User: The target is a putative nucleotidyltransferase from Campylobacterales, and the template is a 76-residue minibinder.
Target sequence: MTKHNTLVSQQDILDYLKSIKPKLLKDGVTDLGLFGSYAKGTNTYFSDIDIALKTTDRFVKRLSGIEALIYLDNLKEQIKRYFRLPVDICDTASLSKEKKDKLLKGIIYV
Starting template: GMQALLATVTRSYERHMRRIKAARTKAEGFRIADEFERLNNRRIREAGLSEEDKETVAELVGFKVRAQQIWVRENL

In silico complex, binder last:
């Protein structure tokens, strides 16, 4: 249920992510989590929702190239439509350990 | 433009994948995957595309390189 005229809470986002997690796991997407301002509790009315996930080898074997891009874009748009807020998706499979440690500080995995 | 670059990357992937499947060692396979990555990253840098479009094609190349590397690990 999309909340209207109120500030989206951290718990609202976590609950939604938990609801979609089983489907993502089936598709080969793991390590689903919330980071950034909503995870830190520093979010404002205009803050982006920052979502981390990991596309696994199983995902890549099934969806190579443009299909993978479409999948991730569809997921971003789905979350954006639900919350009516900008969403950034970070695929952590493409990040070095150093970049992950810096970028995902304070991440809340669901 | 963007469509032409995507087609070029796709054809490049097919050619390099055929060479990978003919490789006899993991080292040879990984070397061919590295060649694909370097070649197509250069094509992206030289393309007359926006930074957003270059990032999109770079993501595609990244997924294709991962597919090549998985195949090498599992088959060679």
């Amino acid at each position: 249920m999309t909340k209207h005229n109120t500030l989206v809470s951290q718990q609202d986002i976590l609950d939604y992510l938990k609801s979609i997690k089983p489907k993502l796991l089936k598709d080969g997407v793991t390590d689903l989590g919330l980071f950034g301002s909503y995870a830190k509790g520093t979010n404002t009315y205009f803050s982006d929702i920052d979502i981390a996930l990991k596309t696994t080898d199983r995902f890549v074997k099934r969806l190579s190239g443009i299909e993978a891009l479409i999948y991730l874009d569809n997921l971003k748009e789905q979350i954006k439509r639900y919350f009516r807020l900008p969403v950034d998706i970070c695929d952590t499979a493409s990040l070095s350990k150093e970049k992950k440690d810096k970028l995902l500080k304070g991440i809340i995995y669901v | 433009g963007m469509q032409a670059l995507l087609a070029t990357v796709t054809r490049s992937y097919e050619r390099h994948m055929r060479r990978i499947k003919a490789a006899r060692t993991k080292a040879e396979g990984f070397r061919i995957a590295d060649e694909f990555e370097r070649l197509n990253n250069r094509r992206i840098r030289e393309a007359g595309l926006s930074e957003e479009d270059k990032e999109t094609v770079a993501e595609l190349v990244g997924f294709k390189v991962r597919a090549q590397q998985i195949w090498v690990r599992e088959n060679l």
Structures and outcomes here are all computed: the binding labels reflect how good each interface is predicted to be, and no experiment stands behind them. The first mutant is R66E. How does it do?

Model: Predicted binding is much reduced, so the template stays as it is. R66 sits on the binder's helix 3, where it hydrogen-bonds to the target's T55, both side chain and backbone, lies against V60 and forms a salt bridge with D91. The model is not sure where E66 goes, so its contacts can't be read. A likely reason is charge: glutamate would be repelled by D91, where arginine is attracted.

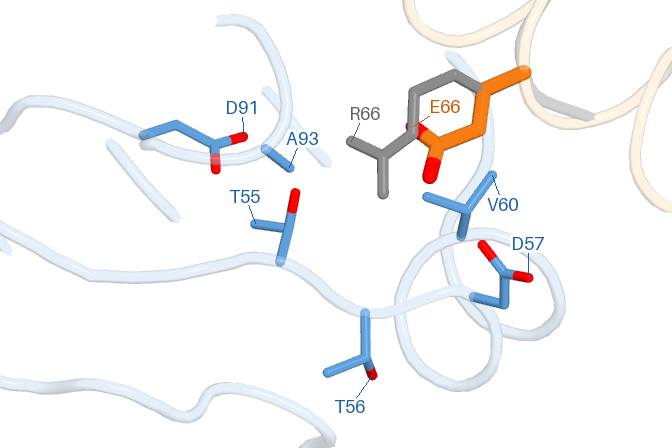
R66E laid onto the template's pose, with the old side chain gray, the new one orange and the target's residues blue, including T55, D57, V60 and D91. The close-ups each come from a single predicted structure, whose polar contacts are dashed; the text follows the consensus of the predictions, so the two can differ.

User: What about E59D + F63P + E74D, all on helix 3?

Model: This mutant is also predicted to bind much worse, and the template is kept. In the template, E59 rests on the target's L69, F63 fills a greasy patch made by T55, F59, V60, A68, L69 and L72, and E74 pairs with K61. No reliable pose comes back for the mutant. Proline tends to disrupt helices and lacks the aromatic ring, so F63P is a plausible culprit, but the three mutations were not separated.

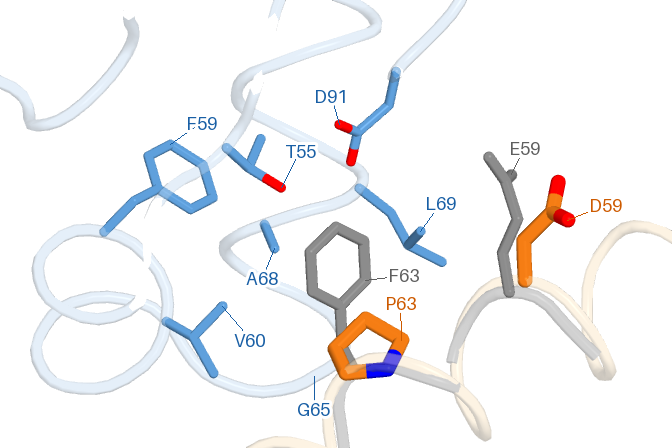
F63P and E59D laid onto the template's pose, near the target's T55, F59, V60, A68 and L69.

User: And L60E + F63Y + A67G?

Model: Predicted binding is much reduced again, and the template doesn't change. E60 still touches the target's G65 and I66, as L60 does. Y63 keeps V60, A68, L69 and L72 and gains a hydrogen bond to D91, but loses T55 and F59. At 67, the slight contact with V60 survives, while the neighboring K64 loses G65. Putting a charge at 60, beside the greasy I66, probably costs something, though the trio can't show how much each mutation matters.

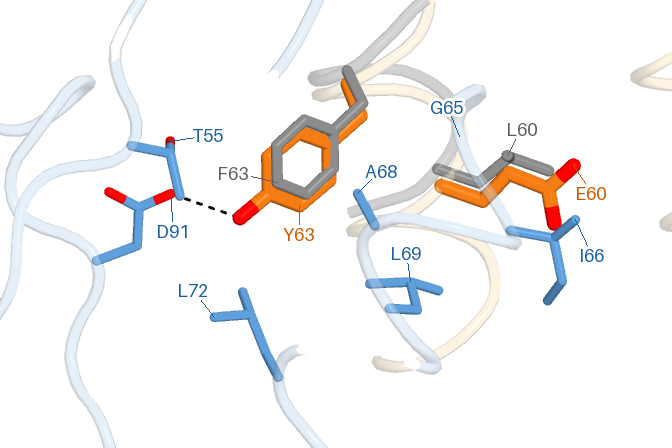
F63Y and L60E beside the target's G65, I66, A68, L69, L72 and D91.

User: Now L6I, over on helix 1. Does it change anything?

Model: Predicted binding is unchanged, and the template keeps L6. That leucine has no lasting contact with the target, whereas I6 settles against I66. The two side chains are equally greasy and nearly the same size, which may be why the extra contact brings no visible gain.

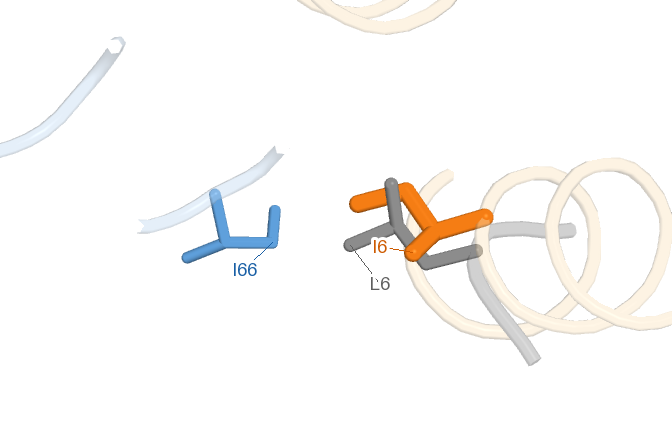
L6I close to the target's I66.

User: What happens with E59K?

Model: Predicted binding is improved, so K59 joins the template. The listed contacts don't explain it: lysine leans on the target's L69 just as glutamate did, and no new salt bridge appears. The mutation does turn a negative side chain into a positive one, but any benefit from that is a guess.

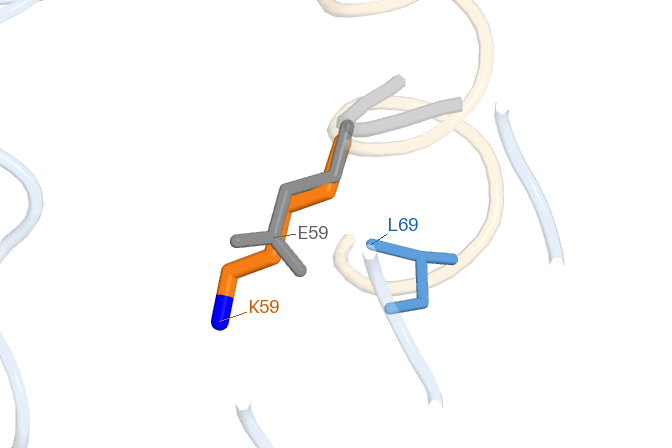
E59K next to the target's L69.

User: With K59 in place, how does K64Y fare?

Model: It improves predicted binding, and Y64 is carried forward alongside K59. K64 only grazes the target's S64 and G65. Tyrosine gives up the light touch on S64 but lies firmly over G65. Its broad aromatic ring probably covers the small glycine better than a flexible, charged chain does.

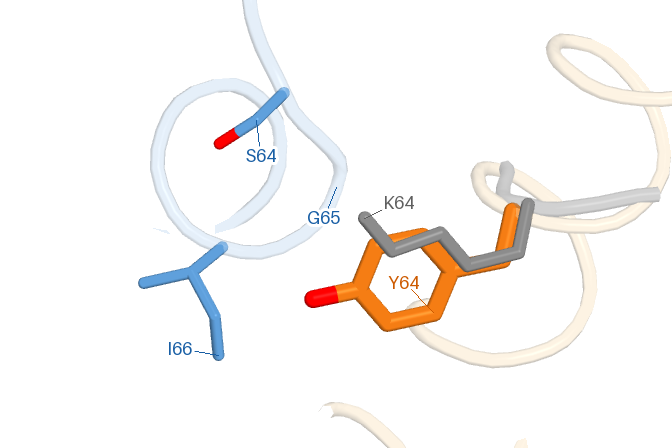
K64Y at the target's S64, G65 and I66.

User: Further along helix 3, what does I70R do?

Model: Predicted binding drops a great deal, and I70 stays in the template. The isoleucine nestles among the target's D57, V60 and K61. For R70 the model offers no trustworthy placement. Arginine could in principle attract D57, but it would also bring a positive charge up to K61 and lose the greasy fit against V60, which likely outweighs that.

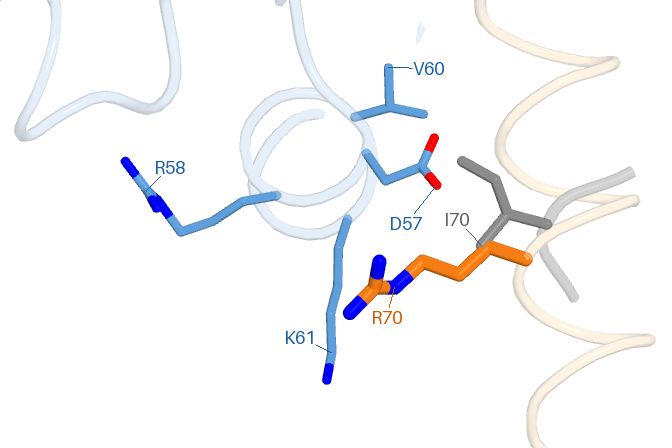
I70R facing the target's D57, R58, V60 and K61.

User: Next is F63N, this time with nothing else altered. What is predicted?

Model: Much weaker binding, so the template holds on to F63. The phenylalanine covers the target's T55, F59, V60, A68 and L72. Asparagine manages only glancing contact with V60, G65, A68 and L69. R66 picks up a salt bridge with D57, yet that doesn't rescue the mutant. A small polar side chain is probably a poor filler for a greasy pocket, and here the loss can be pinned on position 63 alone.

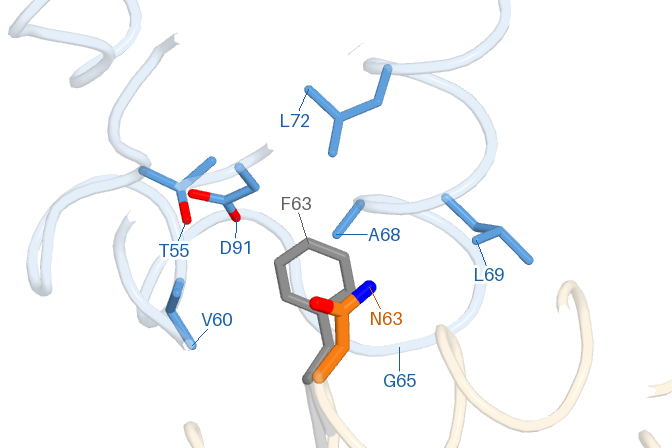
F63N among the target's T55, V60, A68, L69 and L72.

User: Would a bigger greasy side chain suit position 60, as in L60F?

Model: Predicted binding is reduced, though not as severely as with F63N, and L60 remains. Both side chains lie against the same target residues, G65, I66 and L69, so the contacts don't explain the drop. Phenylalanine's extra bulk may fit less comfortably there, but that is only an inference.

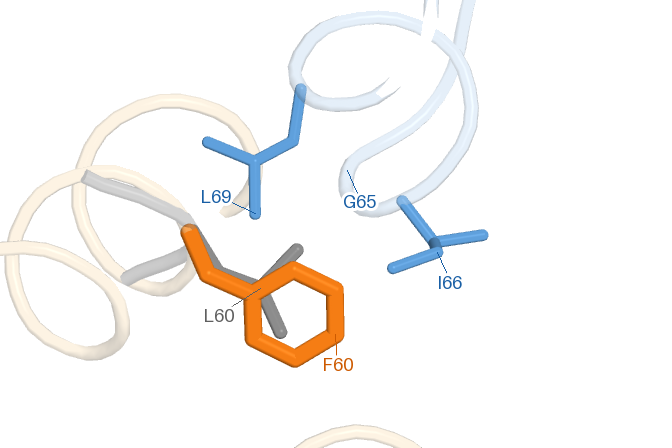
L60F against the target's G65, I66 and L69.

User: L6I comes up again, now on the template with K59 and Y64. Same question?

Model: Predicted binding is unchanged here too, and L6 stays. As before, I6 gains a contact with the target's I66 that L6 lacks. Exchanging one greasy side chain for another of similar size seems to be neutral on either template.

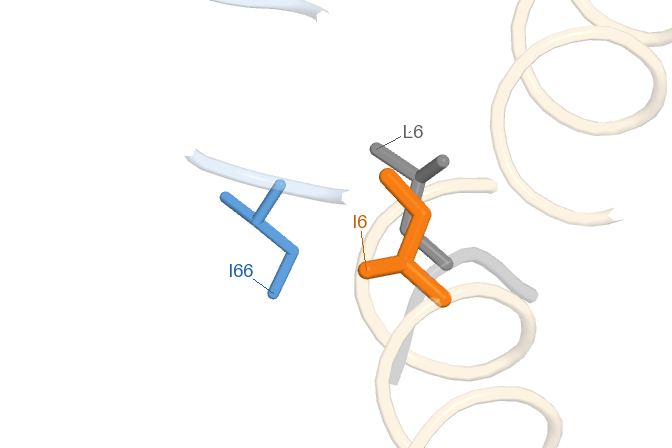
L6I by the target's I66, on the template carrying K59 and Y64.

User: How about L60G + F63L + E74R?

Model: This one is predicted to bind far less well, and the template is unaltered. G60 merely skims the target's G65 and L69, losing I66. L63 reaches G65, A68 and L69 but gives up T55, F59, V60 and L72. R74 puts a positive charge near K61, where E74 had made a salt bridge. Y64 gains S64, and R66 gains a hydrogen bond to the backbone of the target's T56, without making up the difference. Lost greasy contact and the charge clash both probably hurt, in unknown shares.

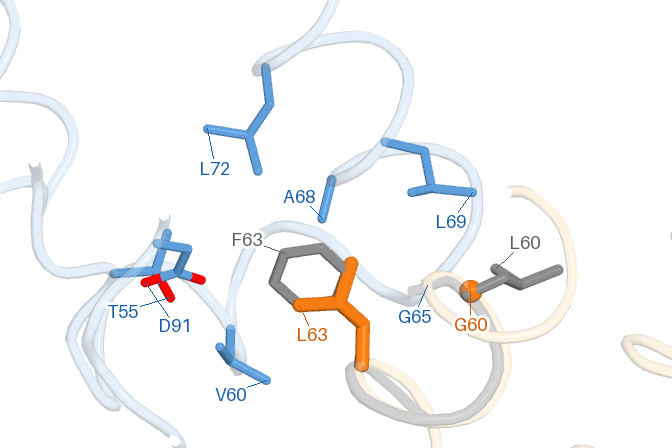
F63L and L60G around the target's V60, G65, A68, L69 and L72.

User: And L6I + T8I + K59W, two mutations on helix 1 and one on helix 3?

Model: Predicted binding is improved, and all three mutations enter the template. The clearest new contacts are at 59: K59 just brushes the target's L69, while W59 covers A68, L69 and L72 and hydrogen-bonds to D91. I6 lightly touches I66 and L69, and I8 touches nothing steadily. Around them, R66 gains a salt bridge with D57, L60 loses I66, and F63 trades T55 and L72 for S64 and G65. Tryptophan's large aromatic surface is a likely contributor, but this mutant alone can't give it the credit.

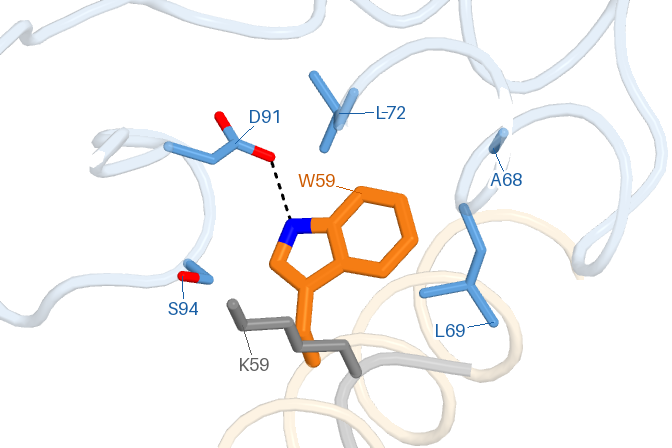
K59W over the target's A68, L69, L72, D91 and S94.

User: On that new template, what does W59L + R66S + I70H do?

Model: Predicted binding is much reduced, and none of the three is kept. L59 only grazes the target's L69 and I89. S66 loses the hydrogen bonds to T55 and the salt bridge with D57, leaving faint touches on V60, A93 and S94. H70 hydrogen-bonds to D57 and still meets K61, but loses V60. The binder's E74 also lets go of K61. Serine is too short and uncharged to replace arginine's contacts, which probably matters, though the blame can't be divided.

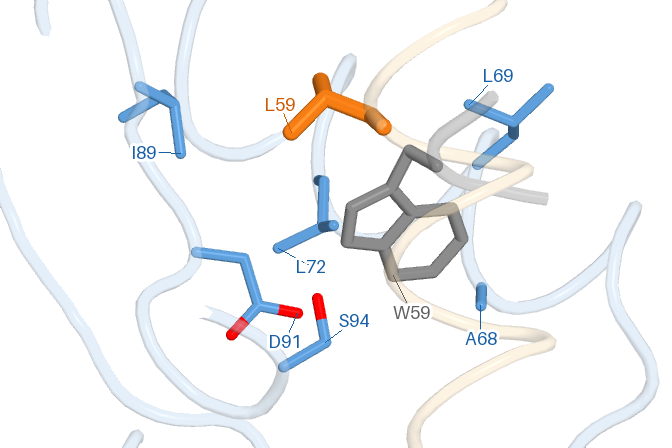
W59L near the target's A68, L69, L72, I89 and D91.

User: What if only R73 changes, as R73K?

Model: Predicted binding is unchanged, and the template keeps R73. The arginine forms a salt bridge with the target's D57, while K73 holds no steady contact. The positive charge is still there, and R66 also pairs with D57, so this particular bridge may be dispensable.

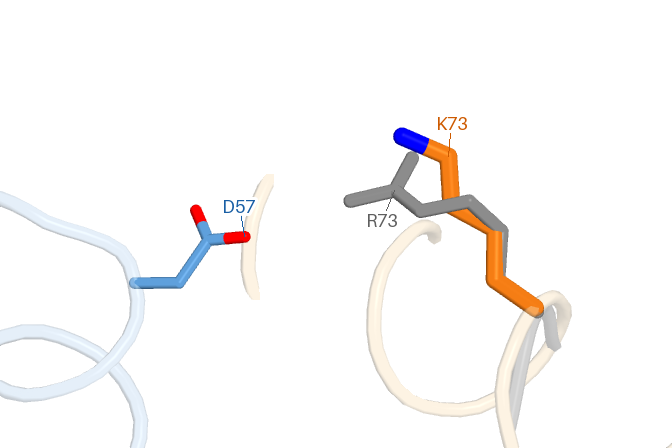
R73K beside the target's D57.

User: Then R66E + R73K + E74N together?

Model: Predicted binding falls sharply, and the template stands. E66 now sits close to the target's D57, negative against negative, and the T55 hydrogen bonds are gone. K73 again has no steady contact, N74 just touches K61 instead of bridging to it, and the whole pose shifts. R73K was neutral alone and R66E was very costly alone on the starting template, so the charge reversal at 66 is the likelier problem. The share of E74N is unknown.

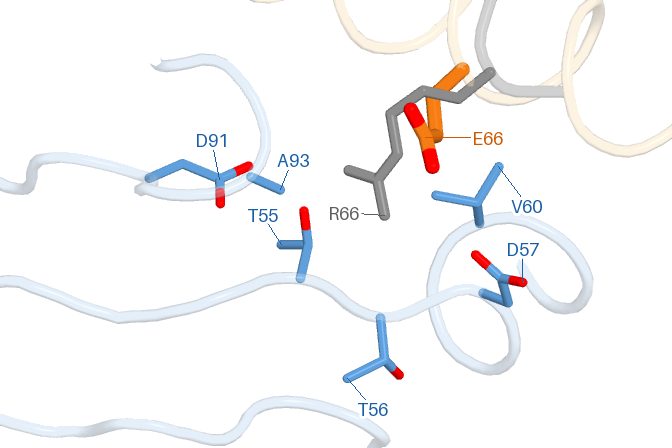
R66E by the target's T55, T56, D57, V60 and D91.

User: And W59Q, by itself?

Model: Predicted binding is reduced, so W59 stays. Q59 still leans on the target's L69 but loses A68, L72 and the hydrogen bond to D91. L60 regains I66, and F63 returns to T55 and L72 while leaving S64 and G65, which doesn't compensate. Glutamine lacks the broad aromatic surface, the probable reason. This single mutation also shows that the tryptophan itself matters in this template.

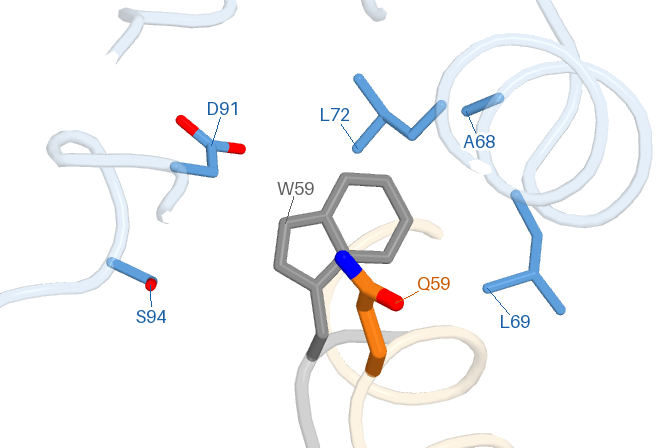
W59Q near the target's A68, L69, L72, D91 and S94.

User: Which design is best overall, then?

Model: The template as it now stands, with L6I + T8I + E59W + K64Y relative to the start. Its predicted binding is far better than the starting design's, and the model is confident of its interface.
Best design: GMQALIAIVTRSYERHMRRIKAARTKAEGFRIADEFERLNNRRIREAGLSEEDKETVAWLVGFYVRAQQIWVRENL

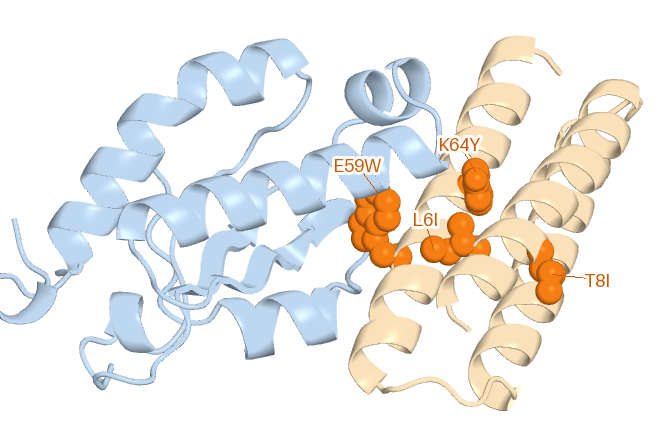
The whole complex, with the target pale blue, the binder pale orange and the side chains that differ from the start shown as orange spheres.

User: So what does this target want from a binder?

Model: The predictions favor one helix presenting a greasy face flanked by charges that match the target's.

At the center, F63 should stay a large, greasy aromatic: asparagine alone is very costly, and proline, tyrosine and leucine appear only in failing combinations. L60 suits leucine; phenylalanine is worse, while glutamate and glycine were tried only in company. I70 also wants to stay greasy beside V60 and K61. Arginine there is very costly, and histidine failed as part of a trio.

At the edges, position 59 favors tryptophan over glutamine, and lysine over glutamate. Position 64 favors tyrosine over lysine, against G65.

Among the charges, R66 is the one to protect, since it serves T55 and the acidic D57; avoid a negative side chain there. Position 73 accepts arginine or lysine. E74 matches K61, but its changes were never isolated, so its weight is uncertain. On helix 1, leucine and isoleucine are interchangeable at 6, and T8I remains untested alone.